Designing a minibinder against a bacterial monooxygenase

How does a small helical protein hold on to a surface that mixes hydrocarbon with exposed backbone? The site considered here, on an antibiotic biosynthesis monooxygenase from Alphaproteobacteria, has nonpolar side chains on helices and strands, a glycine-rich loop, and scattered charges. Covering nonpolar surface releases ordered water, whereas covering a polar group is costly unless it finds a new partner.

Target sequence: MELEVCVIPAKDGDAAALVKAMKEDGGAASLAACEGCRKVTVMQGIENPGTALLLVEWDSVAAHDAAKGSEPFNAFVAVLGPHIGGGADVLHYR

Starting binder, 66 residues: SPPFKEIDAMRAQFSEEELEKVEGVIESAEEAIEEIFEKNGGSEEAEEEAEEELEEMFYLVQFVLN

In silico complex, binder last:
Amino acid sequence: MELEVCVIPAKDGDAAALVKAMKEDGGAASLAACEGCRKVTVMQGIENPGTALLLVEWDSVAAHDAAKGSEPFNAFVAVLGPHIGGGADVLHYR
Amino acid sequence: SPPFKEIDAMRAQFSEEELEKVEGVIESAEEAIEEIFEKNGGSEEAEEEAEEELEEMFYLVQFVLN
């Protein structure tokens, strides 16, 4: 297991709407449907409440890379798109 | 006017592997931009909405390829 960690700036600082869309509009569920994805967690920042934390447990970084462009991955991106408001660094940890 | 030339120039910078990862994002943005101009013509409102779609697309492309 290798953990994707991303802090996402929300559009207009509305990270609550981003988190809600991920939980309620199928963003997290679509991402979790990707091959090699084990778990998706999304939370609003406390110190920076205009950001959302995305945590994704992958089988490996290679599994994450292979998921990019797949149908379930694109479905997740379609839910996220209206809510992203800036650049985000995507990091992995083990 | 629709920023399709800018999108095509961006595509030309990506490898085939990178394009496979982000083509869904780019195509969704192009479709949204086409719809904006079909509804609003070349109005200032259409240009502003298309610019927002382009920014969203850019953030998503960076997110996917990062």

All structures and binding effects below are computed estimates that only experiment could confirm. Each candidate is made from the best design so far, called the baseline, and compared with it.

1. The first candidate has glutamate in place of the binder's Pro2 and glutamine in place of its Asn66. Pro2 has no steady contact with the target, while Asn66 hydrogen-bonds to the backbone of the target's Ala88 and rests against Asp89 and Val90. In summary, the prediction is an improvement, and both mutations enter the baseline. Gln66 keeps those contacts and also bonds to the backbone of Val90, although the binder's Phe63 loses touch with the target's Leu54. Glu2 stays off the interface. The longer reach of glutamine is a plausible explanation, but neither mutation is tested alone.

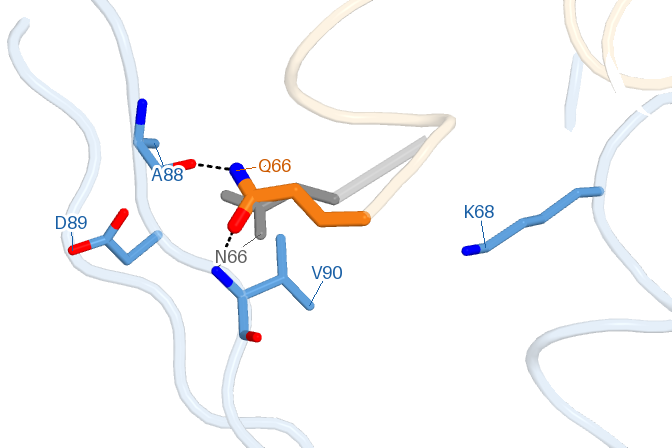
Glutamine in place of Asn66 near the target's Lys68, Ala88, Asp89 and Val90, with the old side chain gray, the new one orange and target residues blue. These views use one predicted model apiece and draw its polar contacts as dashes; some don't hold up in repeat predictions, and the text doesn't count them.

2. Next come leucine in place of the binder's Lys21 and glutamine in place of its Leu65. Lys21 forms a salt bridge with the target's Asp65 and lies against Lys68, which Leu65 only grazes. The computed effect on binding is strongly unfavorable, so the baseline stands. Leu21 still meets Lys68 but has no charge to pair with Asp65, and Gln65 remains peripheral. The lost salt bridge is the obvious suspect, though replacing Leu65 may also matter.

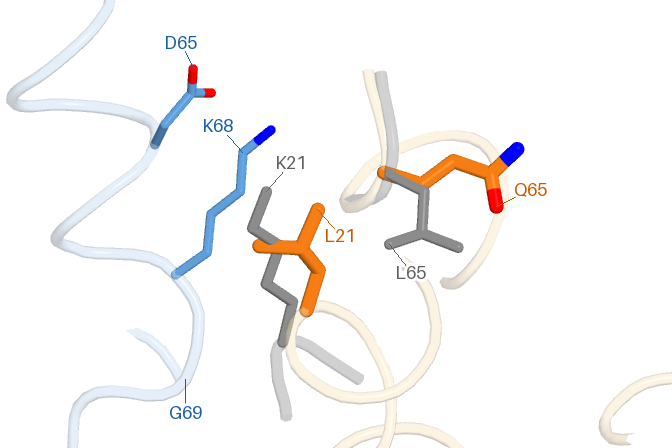
Leucine in place of Lys21 and glutamine in place of Leu65, with the target's Asp65, Lys68 and Gly69.

3. This candidate carries glutamine in place of Tyr59 and tyrosine in place of Gln66. The binder's Tyr59 covers the target's Ile84, Gly85 and Gly86, and Gln66 bonds to the backbone of Ala88 and Val90. Its predicted association with the target is heavily disfavored relative to the baseline. Gln59 no longer reaches Gly85, and Tyr66 gives up the hydrogen bonds and merely brushes Val90. Glycines leave a flat backbone surface that suits a ring, while an amide can both donate and accept hydrogen bonds. Each position probably loses the chemistry it uses.

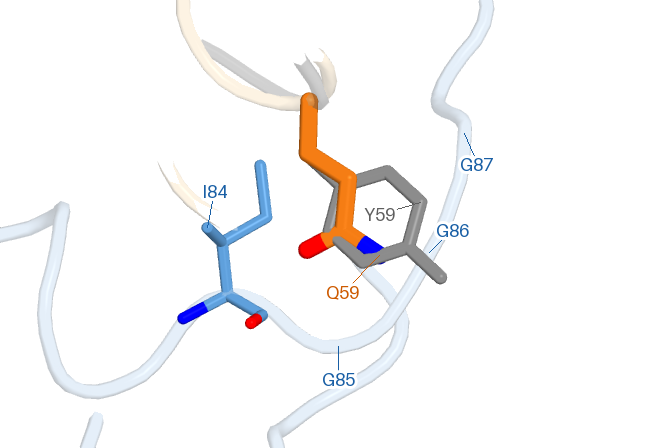
Glutamine in place of Tyr59, with the target's Ile84, Gly85, Gly86 and Gly87.

4. Now take threonine in place of Glu56 and aspartate in place of Gln62, both in the binder's third helix. Glu56 sits against the target's Gly81, and Gln62 hydrogen-bonds to the backbone of Ala88. After these mutations, the binder is expected to show roughly the baseline's affinity, and neither is kept. Thr56 still meets Gly81, so that contact appears not to need a charge. The shorter Asp62 loses the hydrogen bond and only skims Ala88.

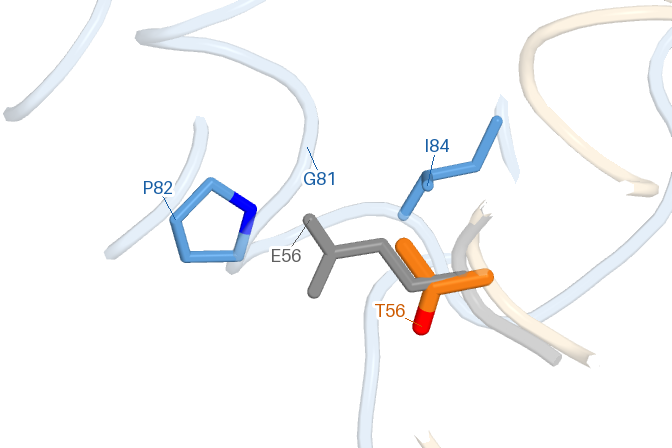
Threonine in place of Glu56, with the target's Gly81, Pro82 and Ile84.

5. In the binder's second helix, we consider serine in place of Gly24 and lysine in place of Asn40. Gly24 grazes the target's Asn74, and Asn40 has no lasting contact. The modelled result is an improvement, and the pair joins the baseline. Ser24 now settles against Asn74, while Lys40 remains away from the target. A small side chain may fill a gap that glycine leaves open. Both replacements also generally suit a helix better than the originals, so the credit cannot be assigned to either.

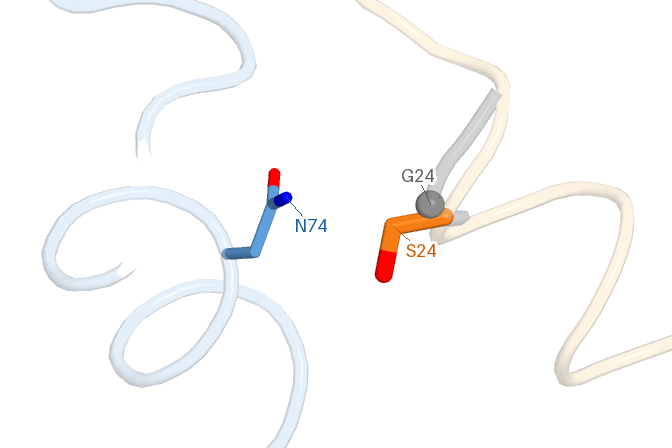
Serine in place of Gly24, with the target's Asn74.

6. Here the binder has lysine in place of Glu56 and threonine in place of Phe63. Glu56 touches the target's Gly81, and Phe63 nestles among Cys6, Phe76, Leu80 and Val90. The predicted effect on binding is unfavorable, and the pair is dropped. Lys56 keeps its contact, but Thr63 trades the nonpolar cluster for a hydrogen bond to the Ala88 backbone. Elsewhere, the binder's Tyr59 gains contact with Gly87 and its Leu60 parts from Leu80. A hydrogen bond probably cannot repay the loss of a buried ring, although the charge reversal at 56 may contribute.

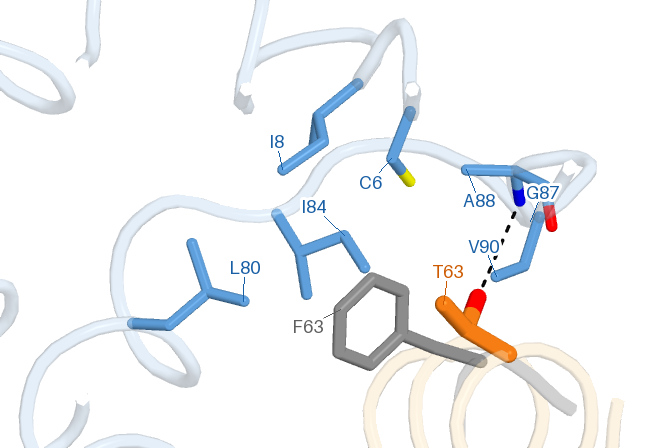
Threonine in place of Phe63, with the target's Cys6, Ile8, Leu80, Ile84, Gly87, Ala88 and Val90.

7. Alanine in place of the binder's Glu31 is paired with threonine in place of Glu56. Only Glu56 has a steady target contact, with Gly81. For this binder, the computed association is on par with the baseline, which is retained. Ala31 stays clear of the target and Thr56 again rests on Gly81. Seeing the same result with a different companion mutation suggests that threonine is tolerated here.

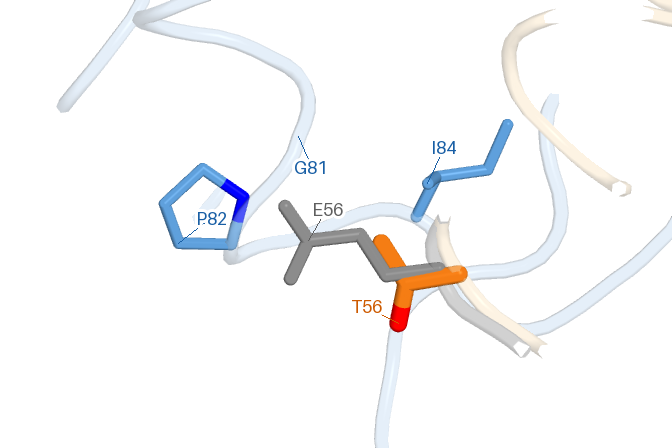
Threonine in place of Glu56, beside the target's Gly81, Pro82 and Ile84.

8. The mutations are aspartate in place of Lys5, in the binder's first helix, and aspartate in place of Gln62. Lys5 does not engage the target, while Gln62 bonds to the Ala88 backbone. The model predicts near parity in affinity, leaving the baseline unchanged. Asp5 makes no steady contact, and Asp62 again loses the bond. That bond may be worth little, since an exposed backbone group can bond to water instead.

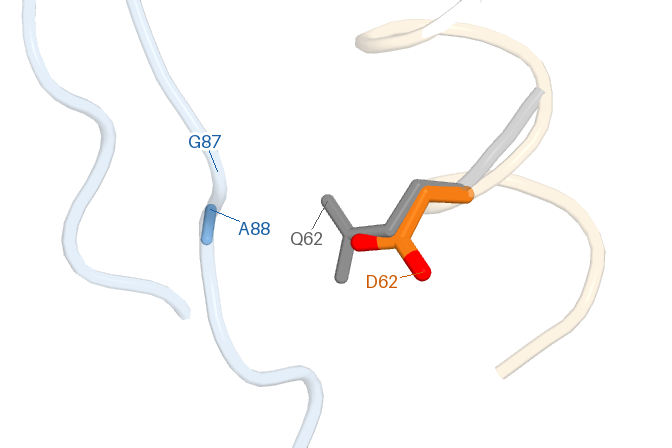
Aspartate in place of Gln62, with the target's Gly87 and Ala88.

9. Serine in place of the binder's Glu23 accompanies aspartate in place of Gln62. Glu23 has no regular partner on the target, and Gln62 has its bond to Ala88. The prediction amounts to a neutral change, and neither is adopted. Ser23 is also out of contact, and Asp62 only brushes Ala88. Notice that position 23 misses the target although its neighbor Ser24 touches it: successive helix residues point about 100 degrees apart.

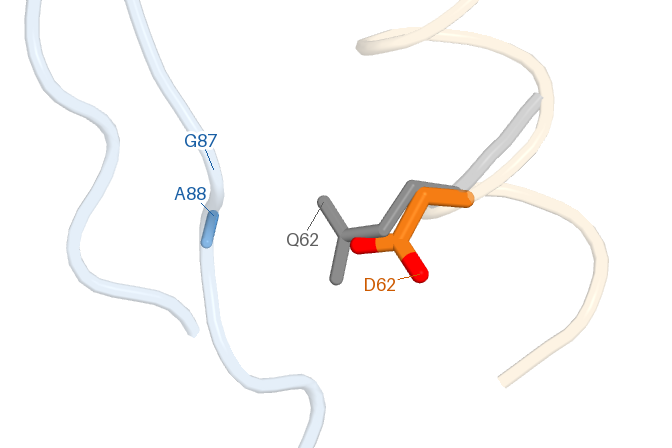
Aspartate in place of Gln62, near the target's Gly87 and Ala88.

10. This candidate has leucine in place of Gln62 and valine in place of Phe63. The old binder residues supply the Ala88 hydrogen bond and the packing against the target's Cys6, Phe76, Leu80 and Val90, respectively. The modelled effect on binding is unfavorable, so the baseline holds. Leu62 has no steady contact, and Val63 only grazes Ile84, Ala88 and Val90. Because losing the bond at 62 is tolerated in other candidates, position 63 is the likelier cause. Valine is nonpolar but apparently too short to do the work of the ring.

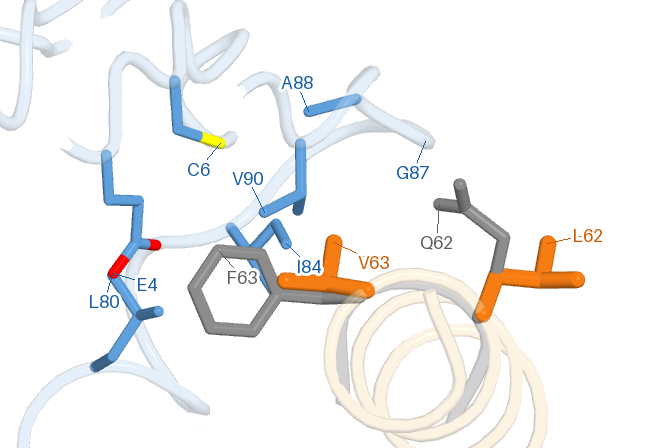
Valine in place of Phe63 and leucine in place of Gln62, with the target's Glu4, Cys6, Leu80, Ile84, Gly87, Ala88 and Val90.

11. Consider aspartate in place of both Glu52 and Gln62 in the binder's third helix. Glu52 lies off the interface, and Gln62 bonds to the target's Ala88. Predicted association is about level with the baseline, and the mutations are set aside. Asp52 keeps the charge and still has no steady contact, while Asp62 barely reaches Ala88. Aspartate at 62 has now been neutral alongside several different mutations, which makes chance cancellation an unlikely explanation.

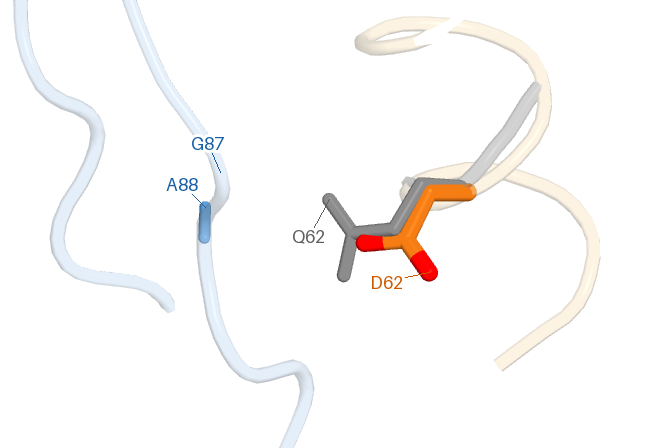
Aspartate in place of Gln62, alongside the target's Gly87 and Ala88.

12. Next the binder has glutamate in place of Lys39 and asparagine in place of Gln62. Lys39 has no stable target contact, and Gln62 has its backbone partner at Ala88. The expected affinity is much the same as that of the baseline, which stays. Glu39 remains off the interface. Asn62 preserves the amide but, one carbon shorter, just skims Gly87 and Ala88. Even without added charge at 62, the missing bond seems to cost little.

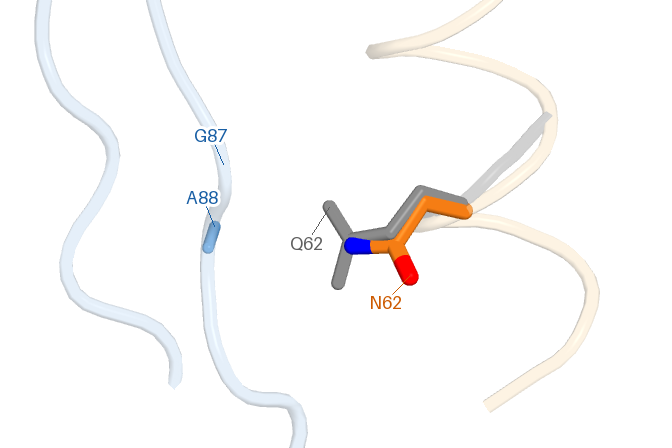
Asparagine in place of Gln62, with the target's Gly87 and Ala88.

13. Now we have histidine in place of Tyr59 and glutamine in place of Val64. The binder's Tyr59 lies over the target's Ile84, Gly85 and Gly86. Val64 packs against Lys68 and Phe73 and makes a backbone hydrogen bond with Lys68. The computed outcome is a large setback, and both are discarded. His59 touches the same residues as tyrosine. Gln64 keeps the hydrogen bond and Phe73, and exchanges packing on Lys68 for Val77. Such modest shifts do not explain the size of the loss. Possibly both positions suffer from putting a more polar group against nonpolar surface.

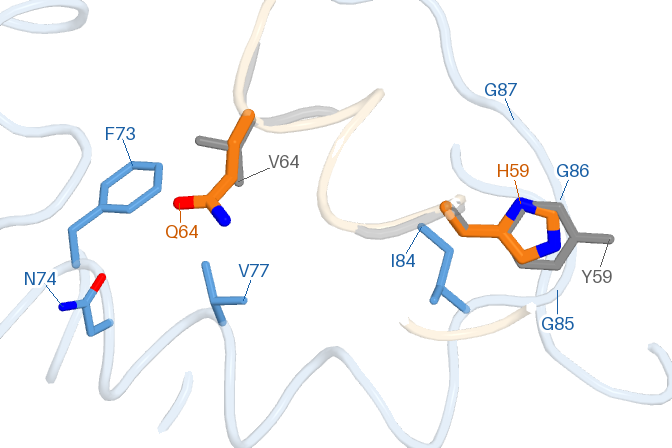
Histidine in place of Tyr59 and glutamine in place of Val64, with the target's Phe73, Asn74, Val77, Ile84, Gly85, Gly86 and Gly87.

14. The binder receives histidine in place of Glu56, which touches the target's Gly81, and proline in place of Phe63, which sits among Cys6, Phe76, Leu80 and Val90. The predicted effect on binding is strongly unfavorable, and the baseline is kept. The complex cannot be modelled reliably, so no new contacts can be described. Proline removes the ring and lacks the backbone NH that a helix uses, making it the more likely cause, though His56 is not tested separately.

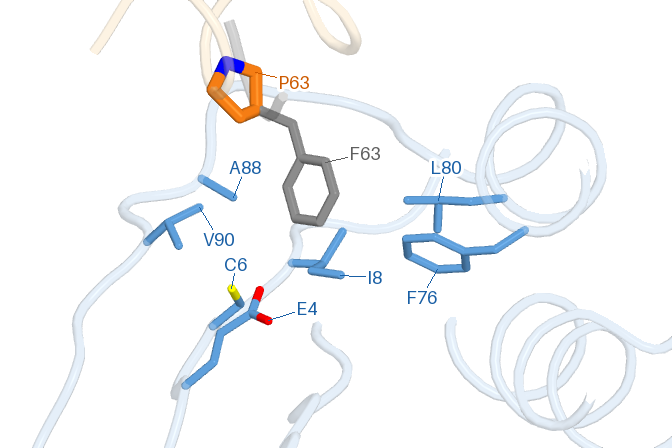
Proline in place of Phe63, with the variant laid onto the baseline's pose beside the target's Glu4, Cys6, Ile8, Phe76, Leu80, Ala88 and Val90.

15. This candidate has aspartate in place of Lys21 and alanine in place of Glu56. In the current baseline, the binder's Lys21 rests on the target's Lys68 without the steady salt bridge seen earlier, and Glu56 rests on Gly81. Modelled association is disfavored relative to the baseline, and neither mutation is retained. Asp21 still meets Lys68, while Ala56 only brushes Gly81 and Ile84. Like leucine before it, aspartate removes a positive charge near the target's Asp65, and it may also repel that residue. Reduced packing at 56 could share the blame.

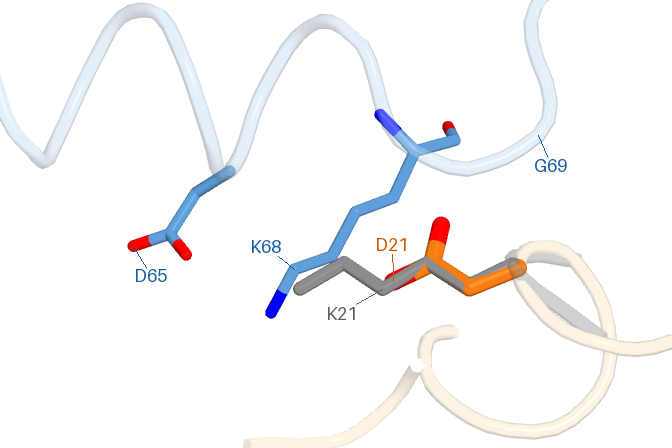
Aspartate in place of Lys21, with the target's Asp65, Lys68 and Gly69.

16. Here serine in place of the binder's Glu23 is combined with asparagine in place of Gln62. Glu23 is out of contact, and Gln62 bonds to the target's Ala88. The binder is predicted to show approximately the same affinity as the baseline, which remains in place. Neither new residue touches the target steadily, further suggesting that position 62 contributes little.

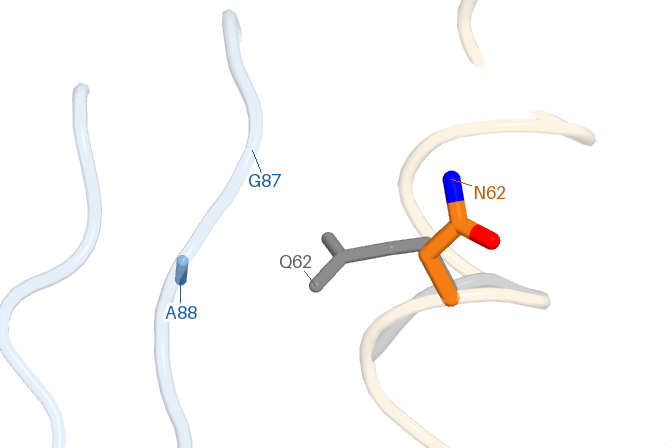
Asparagine in place of Gln62, near the target's Gly87 and Ala88.

The best design overall is candidate 5, which carries Glu2, Ser24, Lys40 and Gln66. It is predicted to bind better than the starting design, and its interface is modelled with confidence.

Final sequence: SEPFKEIDAMRAQFSEEELEKVESVIESAEEAIEEIFEKKGGSEEAEEEAEEELEEMFYLVQFVLQ

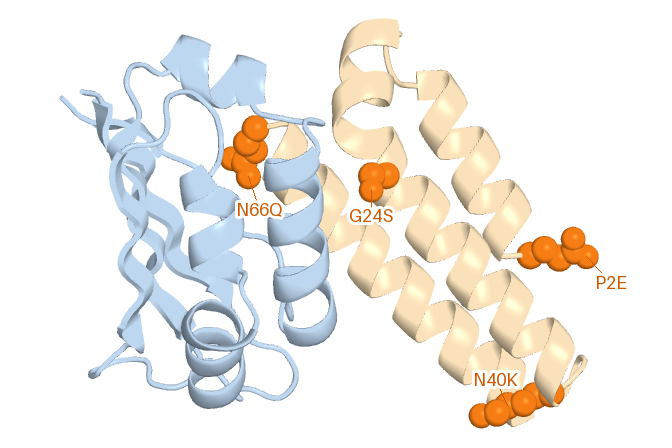
The whole final complex, with the target pale blue, the binder pale orange and the side chains that differ from the start as orange spheres.

What does this target want? The predictions favor a largely nonpolar face on the binder's third helix. Phe63 supplies a large ring for the target's Cys6, Phe76, Leu80 and Val90, Tyr59 covers Ile84 and the adjoining glycines, and Val64 meets Lys68 and Phe73. Leu60, which is never varied, lies against Val77, Leu80, Gly81 and Ile84.

Around that face, the predictions favor glutamine at binder position 66 to reach the backbone of Ala88 and Val90, lysine at 21 near Asp65 and Lys68, and a small serine at 24 against Asn74. Position 56 accepts glutamate or threonine, and 62 accepts glutamine, asparagine or aspartate. The changes they argue against are a small side chain or proline at 63, more polar residues at 59 and 64, tyrosine at 66, and loss of the positive charge at 21. Since every candidate changes a pair of residues, each of these preferences remains an inference.